Client: What is the target, and where does the binder sit?

Consultant: It is a Larkinella outer membrane protein with a beta-barrel domain. The binder, a nanobody, sits on a site made mostly of loops.

Client: The target sequence is: MIQLNCIMRRGIVVGVFFLLTSASTLFAQQRWSAGPRIGVNVSSLYGKSSYYNAKAGLVAGAFVSYSAINHFGISADVLYSQRGGKYNNPGDRSSHVQHLNYLEIPVVARYYLTLSGNFRPNLFIGPSLGVLLNSKRTDAINQGQSYPDSKTNEEFEPLDLGATGGFQANFKVKNKQRFLIDARYNLGLTNVRVNSSPWLGNSTFSFTLGYSFGIGRRY

The starting nanobody, numbered sequentially along its chain, is: QVQLVESGGGLVQTGGSLRLSCAASGRTFGISSMGWFRQAPGKEREFVSSIFWLTGTTFYANSVKGRFTISRDNAKNTVYLQMNSLKAEDTAVYYCAARLIGIGRSKDESGYVYWGQGTQVTVSS

The predicted pose of the binder on its target:
Amino acid sequence: MIQLNCIMRRGIVVGVFFLLTSASTLFAQQRWSAGPRIGVNVSSLYGKSSYYNAKAGLVAGAFVSYSAINHFGISADVLYSQRGGKYNNPGDRSSHVQHLNYLEIPVVARYYLTLSGNFRPNLFIGPSLGVLLNSKRTDAINQGQSYPDSKTNEEFEPLDLGATGGFQANFKVKNKQRFLIDARYNLGLTNVRVNSSPWLGNSTFSFTLGYSFGIGRRY
Amino acid sequence: QVQLVESGGGLVQTGGSLRLSCAASGRTFGISSMGWFRQAPGKEREFVSSIFWLTGTTFYANSVKGRFTISRDNAKNTVYLQMNSLKAEDTAVYYCAARLIGIGRSKDESGYVYWGQGTQVTVSS
Repeated sequence: MIQLNCIMRRGIVVGVFFLLTSASTLFAQQRWSAGPRIGVNVSSLYGKSSYYNAKAGLVAGAFVSYSAINHFGISADVLYSQRGGKYNNPGDRSSHVQHLNYLEIPVVARYYLTLSGNFRPNLFIGPSLGVLLNSKRTDAINQGQSYPDSKTNEEFEPLDLGATGGFQANFKVKNKQRFLIDARYNLGLTNVRVNSSPWLGNSTFSFTLGYSFGIGRRY
Repeated sequence: QVQLVESGGGLVQTGGSLRLSCAASGRTFGISSMGWFRQAPGKEREFVSSIFWLTGTTFYANSVKGRFTISRDNAKNTVYLQMNSLKAEDTAVYYCAARLIGIGRSKDESGYVYWGQGTQVTVSS
């Protein structure tokens, strides 16, 4: 009885020590980074019988990224993203520019083509959430007559669920600092129009430049 | 100025259908949306449906969703309200109204500046 309790207590102590030391090494292997990004959008609205063409816009924000010791990572962004499209229907002699400005939150998995080094190109894919901040219609013409600019927030859903995928060129600049060139496509998967109106979705190509600051232990 | 002329009201049995029309004339270039409101005897006027003039985006009161359909003919400056599966509760004077760009919201009566004279819809059981 006494020797069994002593052996069990030694086994428990050794087991706890091993678990504690193992957890410490796992935290030491973590690598995080964060930074800003800025760039341009080329956006449109797609759907059945859509008359929308490409519109230029601004995108800017911040990201956080986790890079494991293997090929994989995960990142999330919070972006101000100017989207929308240029409408032109020759049949009605109508045209306008639809502006849709979102707070976009993509969360993507990354596959790094290299394990380490000065150049870490990667592919990524994941879901995105867009929260409509404001919308407006400008340069409106209908049947040859000009219309004033108007707010259009009533006409559009507050949320846009979509998918993002793309490619990033990732260059070492200094210790724990990297320069990022990012090309991505966001496809909206939900109707942006309210009340079961004819389906219309976001389609956005983005080209961004970013700067990454490493956080925690380096690999 | 904008003038609105309603037509198509009348008497119909429960479960029947009726189509209202609203023709707009005059200077229509400042209109952001057009809508239908109704007022039953002894009640306040209530929103029924609206449509944005340039895009055709539609809105409906919850009491009429799935039964009423609003549409527009851009060339004729006319708005239609197709009313199906009519109920006794739908009995009211139906008004067409136009809202100017920059004023109010499409569901709010306060933004609607131009009003028609109204057309009576009566649903008998």

Consultant: The site centres on the target's Y147 and its acidic helical pair, E154 and E155, with R193 to N195 also taking part. Every structure and outcome here is computed, not measured. Each candidate is compared with the reference, the best design so far.

Client: Imagine the binder with G30D, in CDR1. How does its affinity compare?

Consultant: Predicted affinity is lower. G30 only grazes the target's Y147, and with aspartate no reliable pose emerges. A negative charge may be unwelcome near this acidic site.

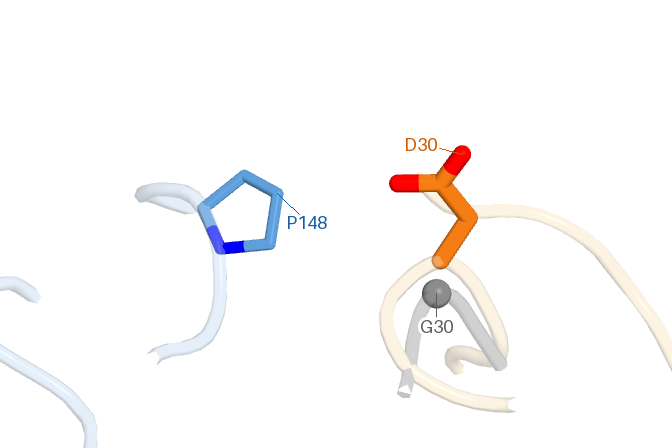
G30D beside the target's P148, with the old side chain gray, the new one orange and target residues blue. Each close-up shows one of several predicted models, with close polar atoms joined by dashes; the description keeps to bonds found in a majority of the models.

Client: Does the binder attach better after F52R, in CDR2?

Consultant: No, it is predicted to attach less well. F52 rests against the target's E154 and E155. Arginine might seem a natural partner for them, but the model cannot place this candidate confidently, so charge matching alone appears insufficient.

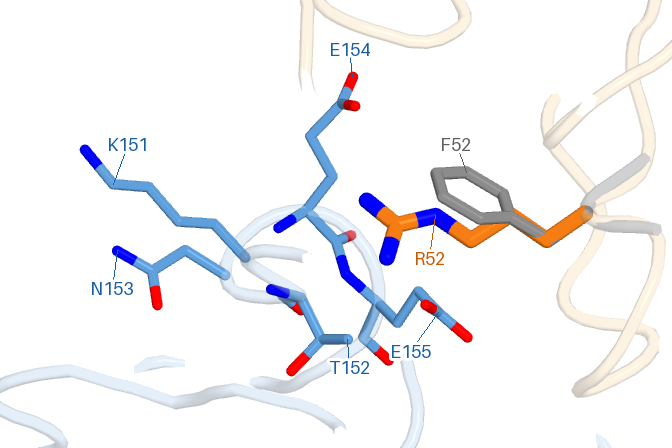
F52R laid onto the earlier design's pose, with target residues K151 to E155.

Client: Should I worry that F52L might wreck binding?

Consultant: Yes, binding is predicted to worsen. Leucine keeps the hydrophobic character of the ring lying on both target glutamates, yet yields no trustworthy pose. Shape may matter here.

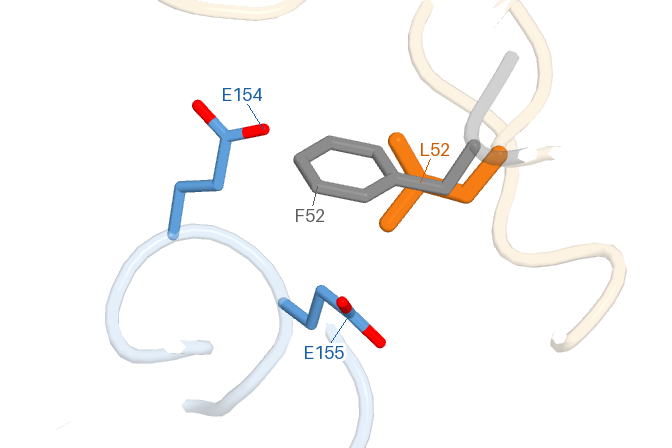
F52L with the target's E154 and E155.

Client: How does affinity compare with F29L, in CDR1?

Consultant: It is predicted to be roughly unchanged. Leucine leans on the target's Y147 as phenylalanine does, suggesting this contact needs no aromatic ring. The starting design remains the reference.

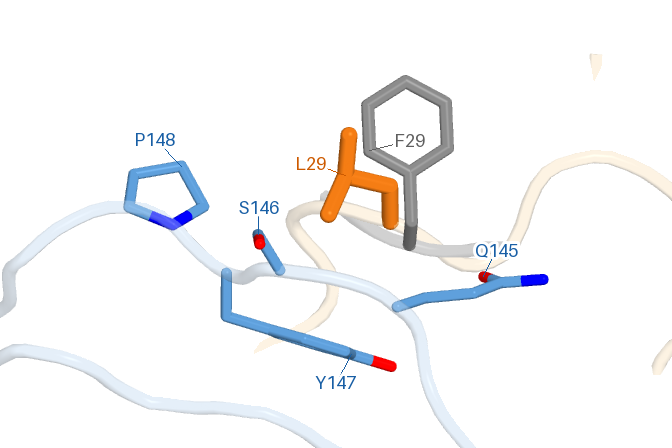
F29L with target residues Q145 to P148.

Client: Does T57Q, in CDR2, help it attach?

Consultant: No, modelled attachment is weaker. T57 both hydrogen-bonds to and nestles against the target's E155, whereas glutamine leaves the pose uncertain. Its longer side chain may overshoot a partner that a short hydroxyl-bearing one reaches neatly.

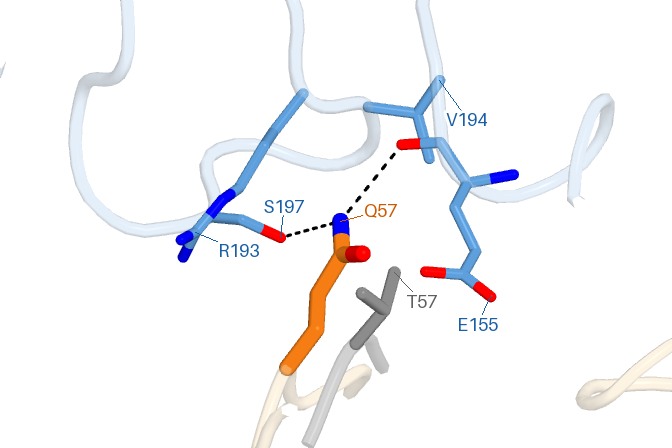
T57Q with the target's E155, R193, V194 and S197.

Client: Is T58V, next door, a risk to binding?

Consultant: No, it is predicted to enhance binding. Both residues hydrogen-bond to the target's N195 through the backbone, so the contacts do not explain the gain. Valine keeps threonine's branched shape, and the hydroxyl seems dispensable. This becomes the reference.

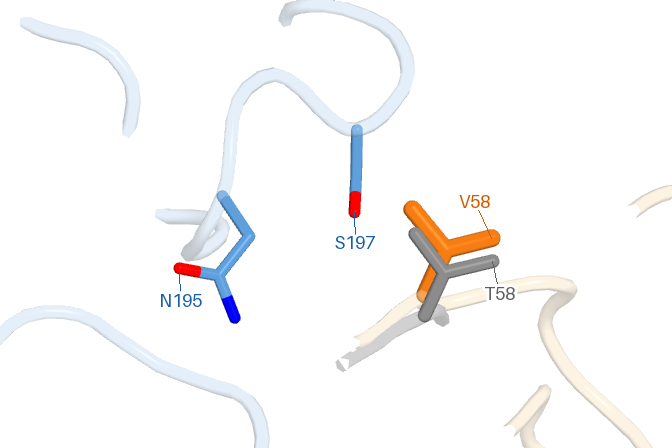
T58V with the target's N195 and S197.

Client: Suppose this new reference takes F52L. What happens to affinity?

Consultant: Predicted affinity falls. Again, replacing the ring that covers the target's E154 and E155 leaves no dependable pose. V58 does not rescue leucine, so F52 stays.

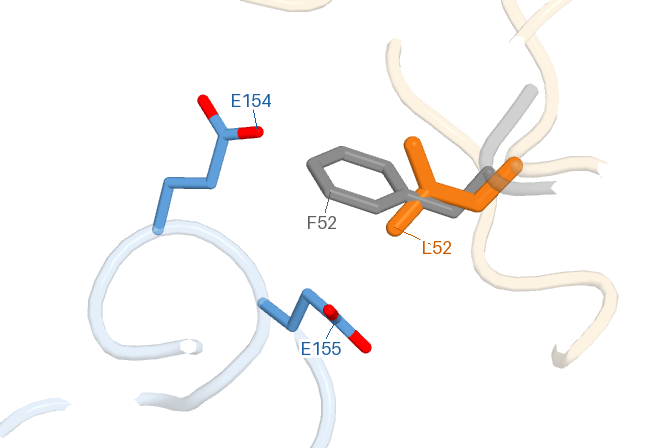
F52L on the V58 design, with the target's E154 and E155.

Client: Does it hold on better with G30M?

Consultant: No, about as before in the prediction. Glycine brushes the target's Y147, while methionine finds no lasting contact. Since a large neutral residue is tolerated, aspartate's problem is probably not size. G30 stays.

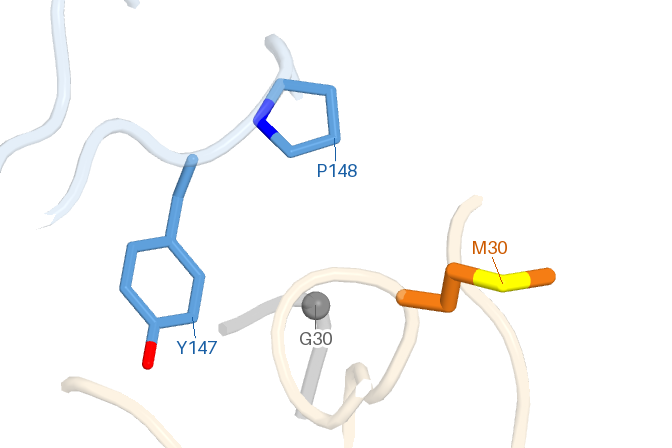
G30M with the target's Y147 and P148.

Client: Should T55S, in CDR2, worry me?

Consultant: No, binding is expected to improve. Serine keeps threonine's hydrogen bond to the target's E155 and its backbone hydrogen bond to R193. Dropping the methyl may ease the fit, though the contacts show no difference. The reference now carries V58 and S55.

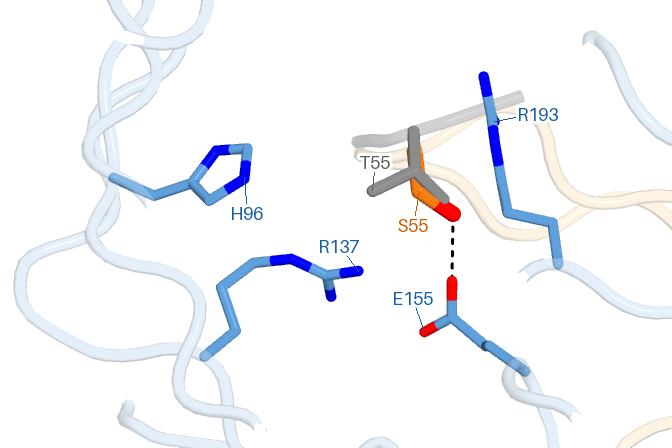
T55S with the target's H96, R137, E155 and R193.

Client: Where does S106D, in CDR3, leave affinity?

Consultant: Far lower, by prediction. S106 hydrogen-bonds to the target's E154 through both backbone and side chain; aspartate keeps only the backbone bond and probably repels the glutamate. The binder's F59 also loses E154. Its framework shifts contacts too: N74 trades a hydrogen bond to the target's N142 for packing against D92, and A75 gains a backbone bond to Q143.

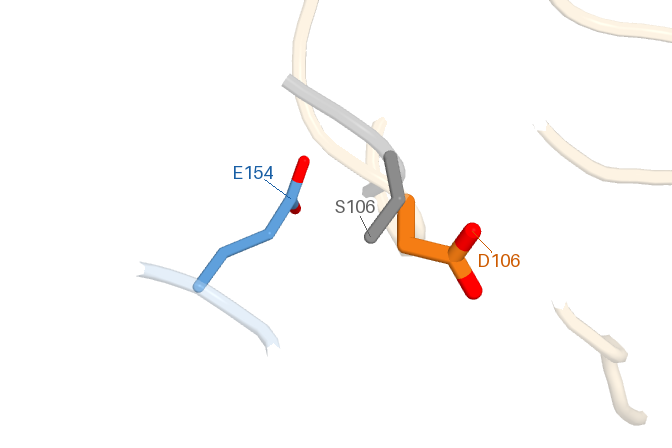
S106D with the target's E154.

Client: Is attachment any better after F59W, in CDR2?

Consultant: No, it is predicted to be worse. F59 lies against the target's E154, V194 and N195. Tryptophan keeps V194 and N195 but loses E154, perhaps because the larger ring cannot settle in the same place.

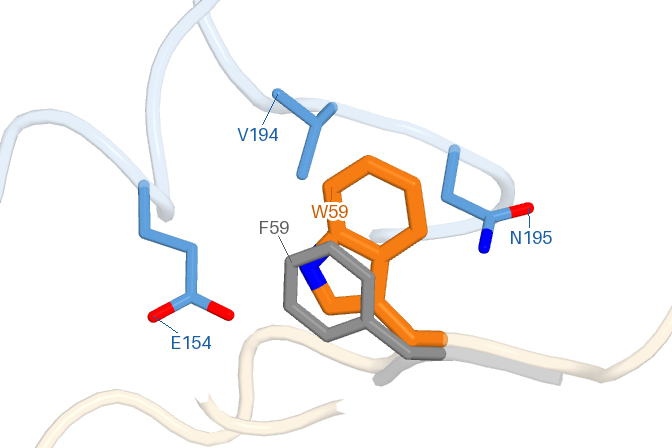
F59W with the target's E154, V194 and N195.

Client: Could W53E, also in CDR2, damage binding?

Consultant: Yes, predicted binding is far worse. W53 presses against the target's Y147 and hydrogen-bonds to it, while glutamate hardly reaches it. Losing that broad aromatic surface likely hurts, and the added negative charge may contribute.

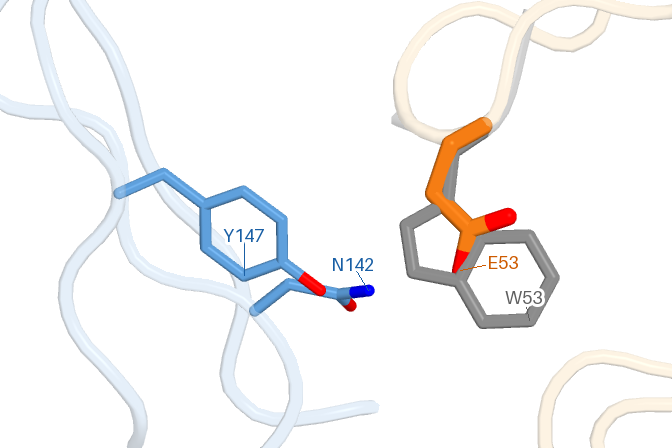
W53E with the target's N142 and Y147.

Client: Picture the reference with F29T. How does affinity compare?

Consultant: Predicted affinity is higher. Threonine retains phenylalanine's contact with the target's Y147 and also touches Q145. Leucine brings no such gain earlier, so a small, partly polar side chain may suit this loop better. T29 joins V58 and S55 in the reference.

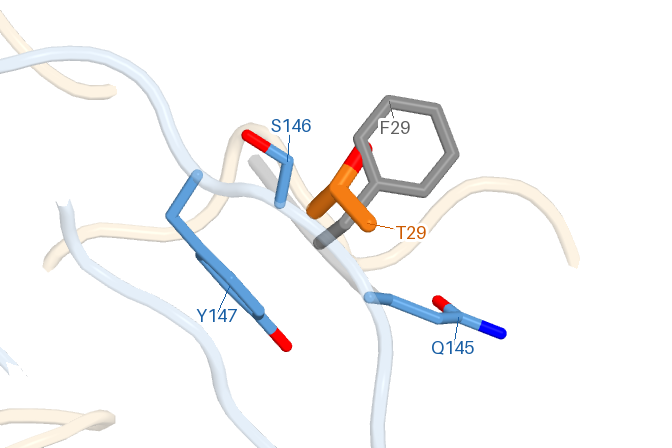
F29T with the target's Q145, S146 and Y147.

Client: Does the binder attach better after F52V?

Consultant: No, modelled attachment is about as before. Valine keeps phenylalanine's contact with the target's E155 but loses E154. Meanwhile, the binder's S55 regains a backbone bond to the target's R193, absent in the current reference, and its I101 loses the target's S150. A ring is apparently not essential here. The contacts do not explain why valine is tolerated when leucine is not, and the two are tested on different references. F52 stays.

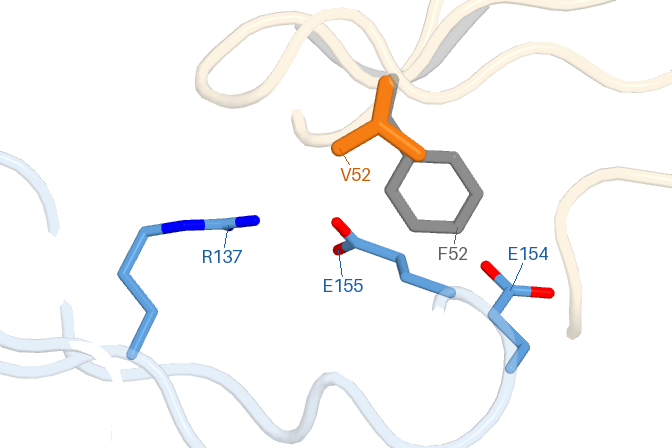
F52V with the target's R137, E154 and E155.

Client: Which design is best overall?

Consultant: The one combining F29T, T55S and T58V. Its predicted binding is far better than the starting design's, although the modelled interface is only moderately confident.

Its sequence is: QVQLVESGGGLVQTGGSLRLSCAASGRTTGISSMGWFRQAPGKEREFVSSIFWLSGTVFYANSVKGRFTISRDNAKNTVYLQMNSLKAEDTAVYYCAARLIGIGRSKDESGYVYWGQGTQVTVSS

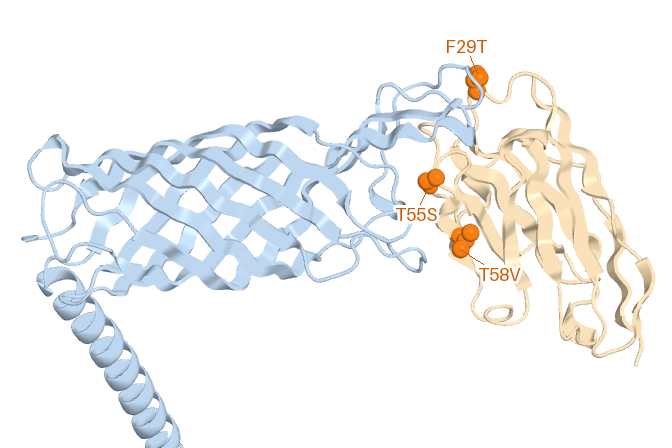
The whole final complex, target pale blue and binder pale orange, with side chains that differ from the start as orange spheres.

Client: So what does this target want from a binder?

Consultant: Around the target's E154 and E155, the predictions favor short hydroxyl side chains on the binder: S55 and T57 for E155, and S106 for E154. The binder's F52 covers both glutamates, with valine tolerated, and F59 spans E154 and V194. At binder position 58, valine is preferred to threonine.

Around the target's Y147, they favor the binder's large aromatic W53 alongside a small T29. The binder's R99 salt bridge to E154, L54 against Y147, N74 bond to N142 and I101 against P148 and S150 also carry the modelled interface, though no substitution tests them.

The predictions argue against acidic residues at binder positions 53 and 106 especially, and at 30. They also disfavor glutamine at 57, tryptophan at 59, and leucine or arginine at 52, even though arginine looks complementary to the acidic patch.